Scientist: The target is guanylate kinase from Pasteurellaceae: MKTIFILPPSREELKKRLVGRGQDSEETIAKRMAEAKSEISHYSEFDYVIVNDDFQQALSELKAILTAERLKLASQEIRHKALIEQLLAK

The starting minibinder is: RSALERMREEIDRMFSGEDHEEFRELMEGFLELLEEEGYDDDKLEIELRFNEASDALAISFSER

Modelled complex:
Amino acid sequence: MKTIFILPPSREELKKRLVGRGQDSEETIAKRMAEAKSEISHYSEFDYVIVNDDFQQALSELKAILTAERLKLASQEIRHKALIEQLLAK
Amino acid sequence: RSALERMREEIDRMFSGEDHEEFRELMEGFLELLEEEGYDDDKLEIELRFNEASDALAISFSER
């Protein structure tokens, strides 16, 4: 199992989204920012991290991850078993 | 039924409003990329988690 964590582009953008909801007190917003920080602090537990700033770039980076994962030896050995056996035959 | 169909339903549930449209589009794009890259739907395991409070998205995936 491989994991990808996708981060918001900045603390300022994250706070802007929380304030933009317009329903929360300053104290509630601060509590939510602390909760967000706690959730984001787990970033190092993931195999990959992407910053979601530009949509097309984020999508391109996701594609790069998926391509690379299929190129790993374990995957390619299965996919090309017959070829490898042929090339190694006596 | 299929992992991709289940995940599309999950995306619809997680992002049913107009809020977070960018995340919906990103996740739909991810599923399309899985198909384009040749991942076998019958062997896929996928989990998507969105934390609205942090605008953070976590993807877990594997192909058995």
């Amino acid at each position: 199992m491989k994991t990808i964590f996708i981060l918001p582009p900045s603390r300022e953008e994250l706070k802007k989204r929380l304030v933009g909801r317009g329903q929360d007190s300053e104290e509630t917003i601060a509590k939510r920012m602390a909760e967000a920080k706690s959730e984001i602090s787990h970033y190092s537990e993931f195999d990959y991290v992407i910053v979601n700033d530009d949509f097309q770039q984020a999508l391109s980076e996701l594609k790069a991850i998926l391509t690379a994962e299929r190129l790993k030896l374990a995957s390619q050995e299965i996919r090309h078993k017959a070829l490898i056996e042929q090339l190694l035959a006596k | 039924r299929s992992a991709l169909e289940r995940m599309r339903e999950e995306i619809d549930r997680m992002f049913s409003g107009e809020d977070h449209e960018e995340f919906r589009e990103l996740m739909e794009g991810f599923l399309e990329l899985l198909e384009e890259e040749g991942y076998d739907d019958d062997k896929l395991e996928i989990e998507l988690r969105f934390n609205e409070a942090s605008d953070a998205l976590a993807i877990s995936f594997s192909e058995r």

Colleague: All structures and binding outcomes here are computed predictions, not measurements.

Scientist: What does the first trial, Glu22→Asn/Leu26→Phe/Ala58→Leu, do to the binder?

Colleague: Predicted affinity falls sharply. On the binder's second helix, Phe26 meets the same target patch as leucine, including Ile6, Phe55 and Leu62, while Leu58 on the second strand still touches target Phe46. Binder Glu37, however, loses its hydrogen bond to target Thr67. The larger ring may displace the helix.

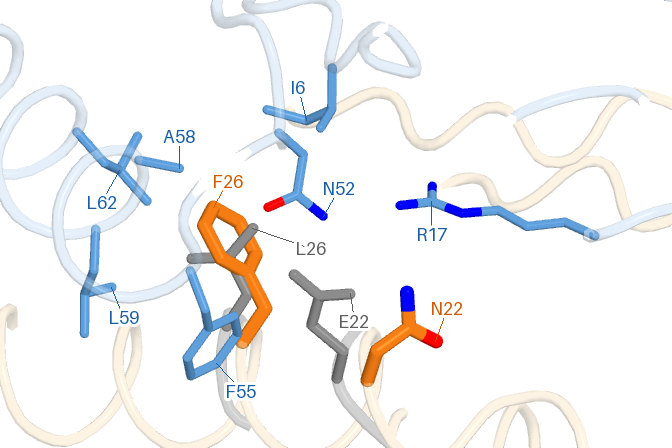
Leu26→Phe and Glu22→Asn near target Ile6, Phe55 and Leu62, with old side chains gray, new ones orange and target residues blue. The close-ups each come from a single predicted structure, whose polar contacts are dashed; some don't hold up in repeat predictions, and the text doesn't count them.

Scientist: And Glu25→Phe/Ser60→Asn, again from the starting design?

Colleague: Computed binding is about the same. The binder's helical position 25 rests against target Phe55 either way, and Asn60 on its second strand adds target Thr3 without evident benefit.

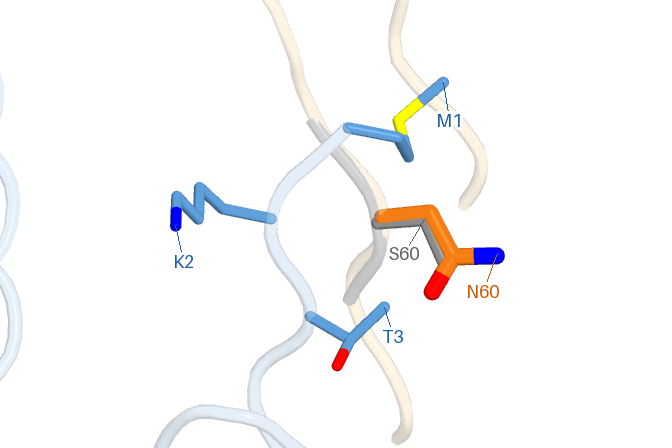
Ser60→Asn beside target Met1, Lys2 and Thr3.

Scientist: What about Ala53→Val/Ser60→Ala?

Colleague: Predicted affinity rises, and both substitutions are carried forward. In the loop between the binder's strands, valine settles against target Arg32 and Ala36, which alanine only grazes. Binder Ala60 loosens its contact with target Met1, so the added nonpolar packing at 53 seems the likelier cause.

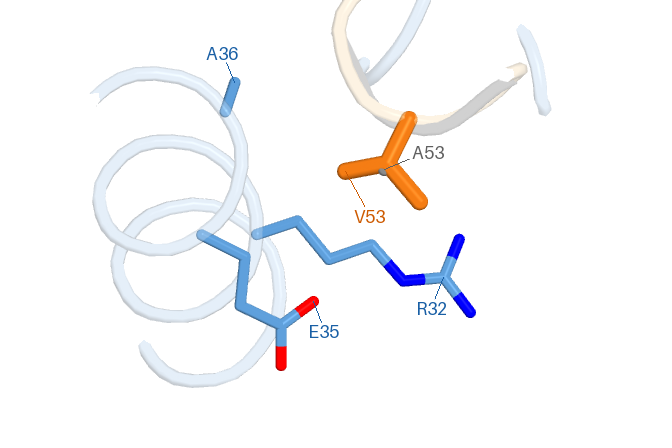
Ala53→Val beside target Arg32, Glu35 and Ala36.

Scientist: How does Leu26→Trp/Tyr39→Asn fare on that design?

Colleague: Predicted binding is far weaker, and the binder cannot be placed reliably. Tryptophan may crowd leucine's hydrophobic patch, while asparagine removes a loop ring that lies against target Leu66 and Arg70, but both ideas rest on the old contacts alone.

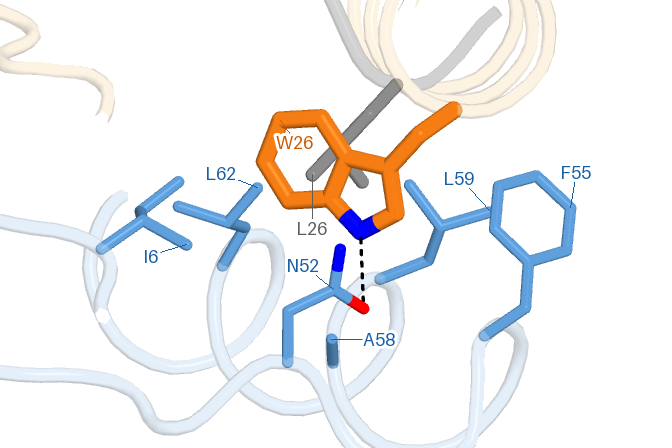
Leu26→Trp with target Ile6, Phe55 and Leu62.

Scientist: What happens with Glu37→Gln/Asn51→Met/Leu57→Tyr?

Colleague: Computed binding goes down. At the end of the binder's helix, Gln37 keeps its hydrogen bonds but loses contact with target Lys63. On the binder's strands, Met51 gains target Phe5 but gives up the amide's hydrogen bond to target Glu39, and Tyr57 finds no new partner despite its size.

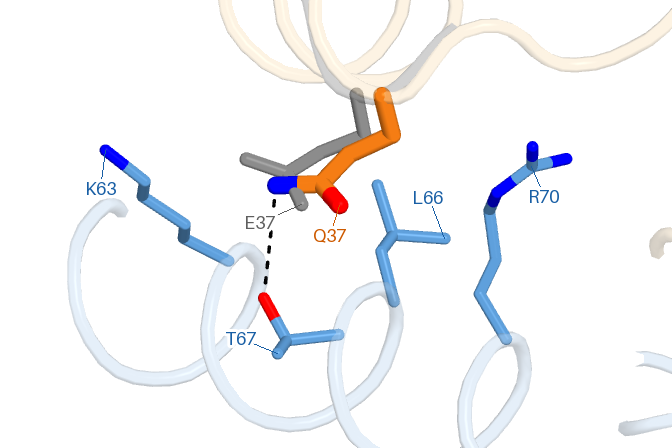
Glu37→Gln near target Lys63, Thr67 and Arg70.

Scientist: And Leu26→Trp/Ala60→Asp?

Colleague: This pair is predicted to destabilize the complex greatly. Binder Trp26 hydrogen-bonds to target Asn52 but loses target Leu59, and its helix neighbors Glu25, Leu33 and Glu37 each lose an interaction. Binder Asp60 touches target Met1. As with phenylalanine, extra bulk at 26 may unseat the helix.

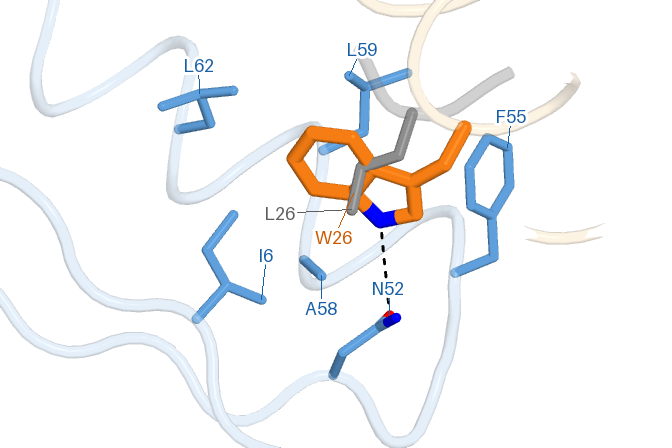
Leu26→Trp among target Asn52, Phe55 and Leu59.

Scientist: What does Asp55→Lys/Ile59→Met do on the second strand?

Colleague: Predicted affinity falls steeply. Binder Asp55 forms a salt bridge with target Arg17, and lysine replaces that attraction with a like charge, a plausible cause. Binder Met59 keeps its backbone hydrogen bond to target Ile4 and adds packing there.

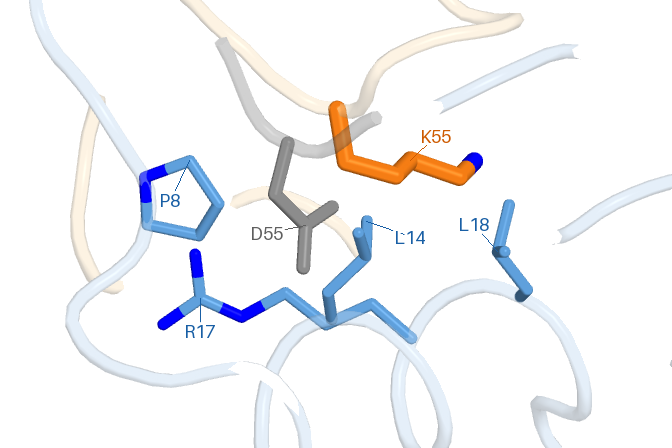
Asp55→Lys near target Leu14, Arg17 and Leu18.

Scientist: How about Ser2→Gly/Ala56→Thr/Leu57→Ile?

Colleague: Computed binding goes up, making this the best design so far. On the binder's second strand, Thr56 reaches target Leu7 and Ile40 as well as Phe5, perhaps filling space that alanine leaves empty. Binder Ile57 keeps its backbone pairing with target Ile6, and Gly2 has no lasting target contact. All three are kept, though their separate contributions are unknown.

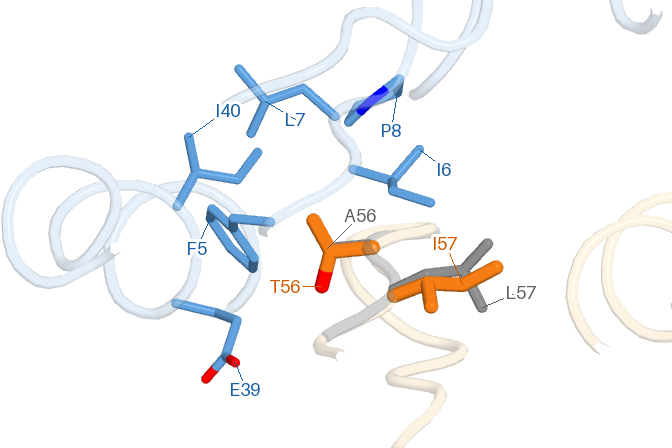
Ala56→Thr and Leu57→Ile beside target Phe5, Ile6, Leu7 and Ile40.

Scientist: What comes of Phe23→Met/Leu33→Phe/Ile59→Val?

Colleague: These are expected to reduce affinity. Leu33 on the binder's helix nestles against target Leu59, Leu62 and Lys63, whereas phenylalanine retains only Lys63, suggesting that a flat ring fits less well. Binder position 23 remains peripheral, and Val59 preserves the backbone bond to target Ile4.

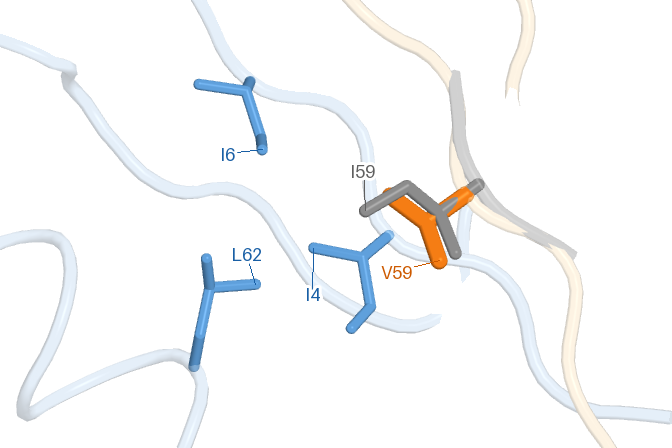
Ile59→Val near target Ile4, Ile6 and Leu62.

Scientist: And Glu37→Asp/Glu45→Arg/Arg49→Lys?

Colleague: Predicted binding is weaker. Binder Asp37 keeps the charge but loses target Lys63 and the hydrogen bond to Thr67, possibly because it is shorter. On the binder's first strand, Arg45 leans on target Met1, while Lys49 has no stable partner.

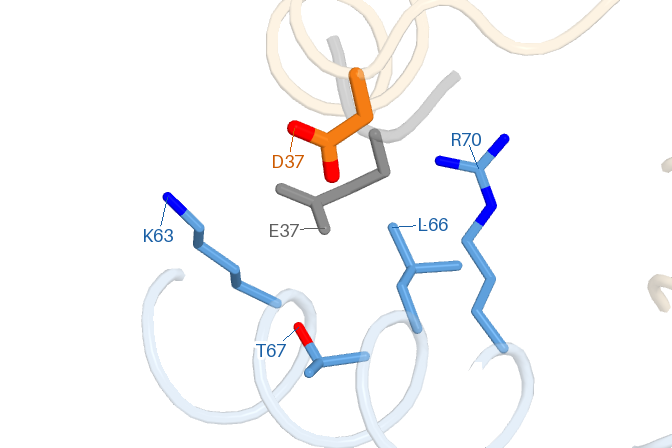
Glu37→Asp near target Lys63, Thr67 and Arg70.

Scientist: What is the effect of Glu22→Phe/Tyr39→Leu/Val53→Ile?

Colleague: Computed binding goes down a long way. Binder Leu39 lacks tyrosine's ring and hydroxyl, and loses both the packing against target Leu66 and the hydrogen bond to its backbone. Binder Ile53 loses target Arg32 and Ala36. Either loss could outweigh the new packing of binder Phe22 against target Asn52 and Phe55.

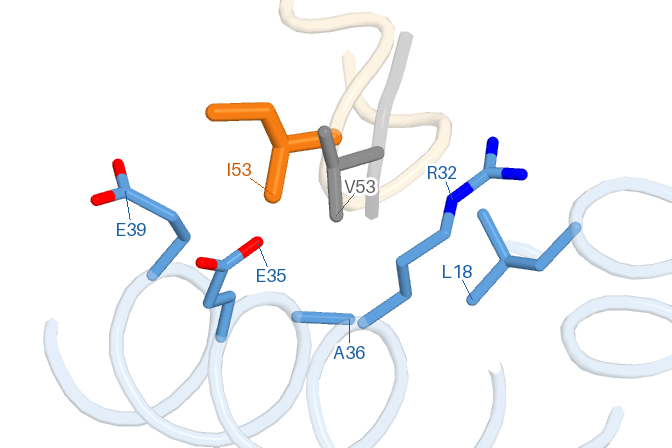
Val53→Ile beside target Arg32, Glu35 and Ala36.

Scientist: How does Glu25→Arg/Asp55→Glu/Ser62→Ala compare with the best design so far?

Colleague: Predicted affinity is essentially unchanged, so they are not kept. Binder Glu55 holds the salt bridge to target Arg17 but loses the one aspartate now makes to target Arg21, hinting that the first may suffice. Binder Arg25 and Ala62 still meet target Phe55 and Met1, respectively.

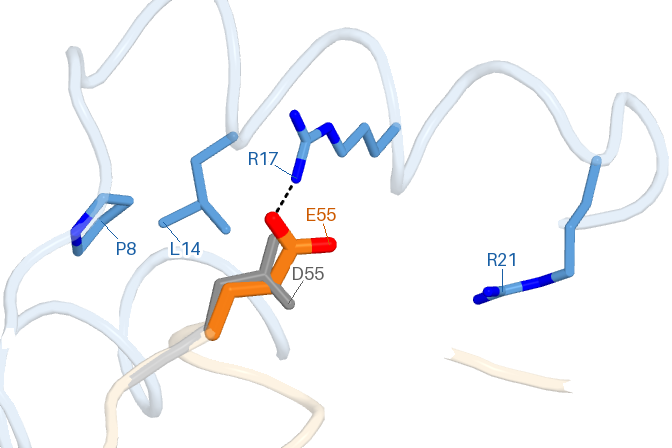
Asp55→Glu near target Leu14, Arg17 and Arg21.

Scientist: And Asp55→Leu/Phe61→Met?

Colleague: Predicted binding is much weaker, and the binder shifts position. Its uncharged Leu55 cannot form either salt bridge. Farther along that strand, Met61 loses the ring's contacts with target Lys2 and Ile4, along with the backbone bond to Lys2. Both ends of the strand change, so neither can be blamed alone.

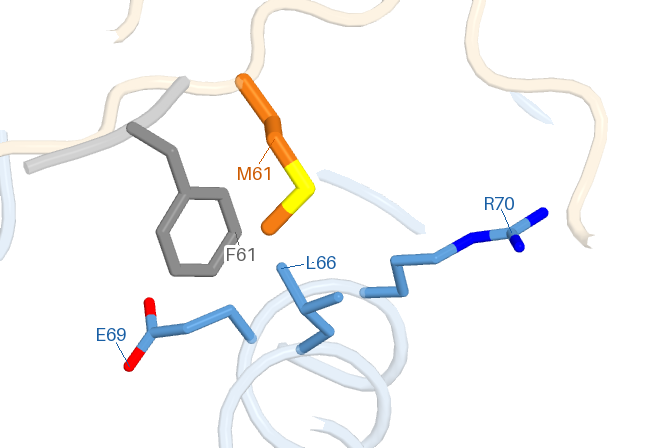
Phe61→Met near target Leu66, Glu69 and Arg70, with the old binder overlaid on the new pose.

Scientist: What about Glu22→Lys/Glu37→Gln/Ala58→Lys?

Colleague: Computed binding holds about level, and the best design so far stands. Binder Lys58 gains a salt bridge to target Glu39, Gln37 still hydrogen-bonds to target Thr67, and Lys22 stays at the margin. Losses elsewhere, including binder Gly38's backbone bond to target Arg70, may offset the gain.

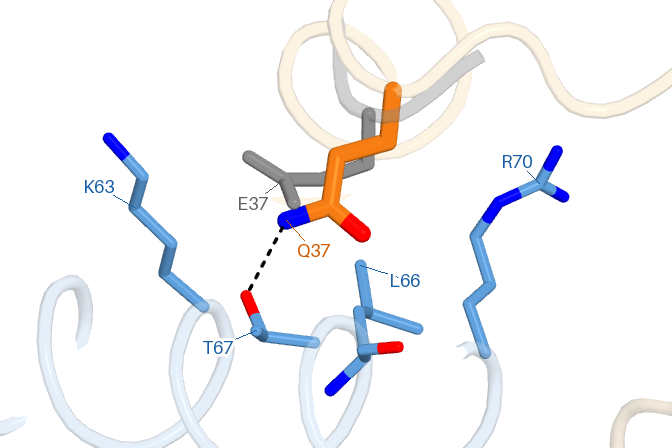
Glu37→Gln beside target Leu66, Thr67 and Arg70.

Scientist: What does Phe30→Trp/Arg49→Glu/Ala60→Leu do?

Colleague: It is predicted to destabilize the complex. Phe30 on the binder's helix spans target Leu62 and Leu66, but tryptophan keeps only Leu62, so the larger ring may fit poorly. Binder Leu60 gains target Thr3, while Glu49 makes no consistent contact.

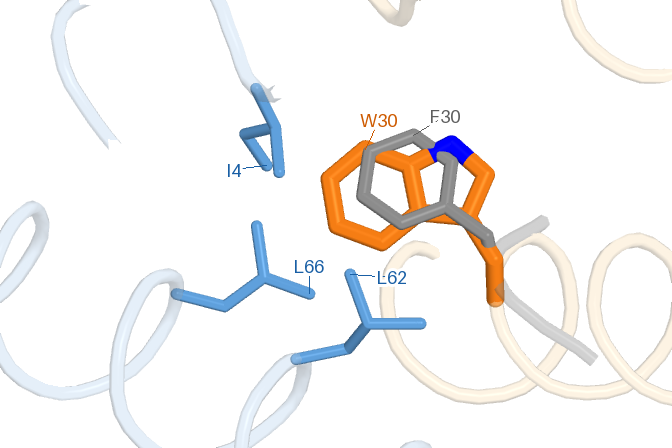
Phe30→Trp near target Ile4, Leu62 and Leu66.

Scientist: And Phe30→Trp/Glu37→Gln/Ala58→Val?

Colleague: Predicted affinity falls. Binder Trp30 again misses target Leu66, and here Gln37 loses the bond to target Thr67, although Val58 adds target Phe5. Two declines with tryptophan cast suspicion on it without isolating it.

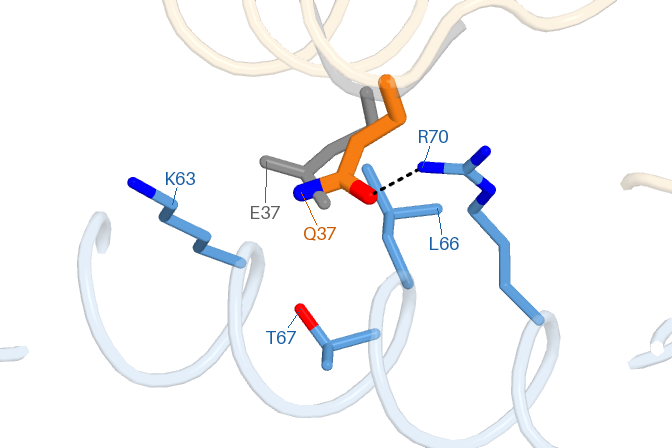
Glu37→Gln with target Lys63, Leu66 and Thr67.

Scientist: How does Glu22→Trp/Phe61→Leu fare?

Colleague: It is expected to reduce affinity greatly. Binder Leu61 keeps the backbone bond to target Lys2 but loses the ring's packing against target Lys2, Ile4, Leu66 and Glu69. Binder Trp22 only brushes target Asn52, so the missing phenylalanine is the likelier explanation.

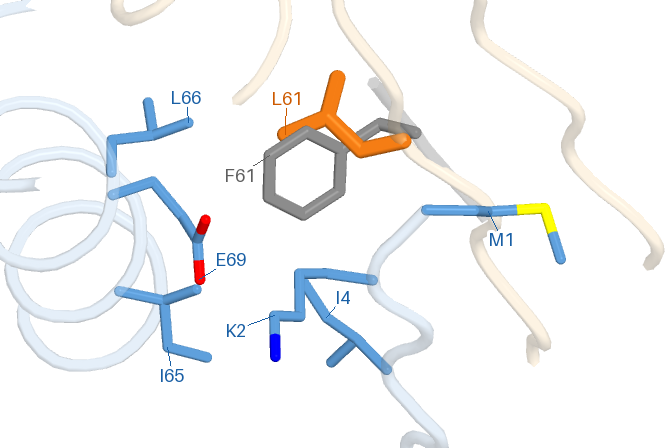
Phe61→Leu among target Lys2, Ile4, Leu66 and Glu69.

Scientist: Which design is best overall?

Colleague: The one carrying Ser2→Gly/Ala53→Val/Ala56→Thr/Leu57→Ile/Ser60→Ala. Its predicted binding is far stronger than the starting design's, and its interface is modelled with confidence. Its sequence is: RGALERMREEIDRMFSGEDHEEFRELMEGFLELLEEEGYDDDKLEIELRFNEVSDTIAIAFSER

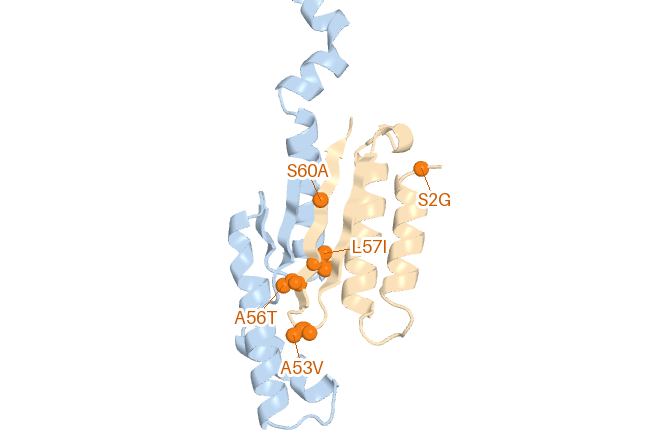
The final complex, with the target pale blue, the binder pale orange and side chains that differ from the start as orange spheres.

Scientist: So what does this target want from a binder?

Colleague: The predictions favor a strand whose positions 57, 59 and 61 pair with the backbone of target Ile6, Ile4 and Lys2, beside a helix covering the target's hydrophobic surface from Phe55 to Leu66. On the binder, they favor leucine at 26 and 33, phenylalanine at 30 and 61, and tyrosine at 39, with small branched side chains, Val53 and Thr56, adding packing. They also favor an acid at 55 facing target Arg17, and a polar side chain at 37 long enough to reach target Thr67.

Binder positions 25, 60 and 62 appear more tolerant. The changes to avoid are aromatics at 26 or 33, tryptophan at 30, and loss of the acid at 55 or the rings at 39 and 61. Each accompanies weaker predicted binding, though always alongside other substitutions.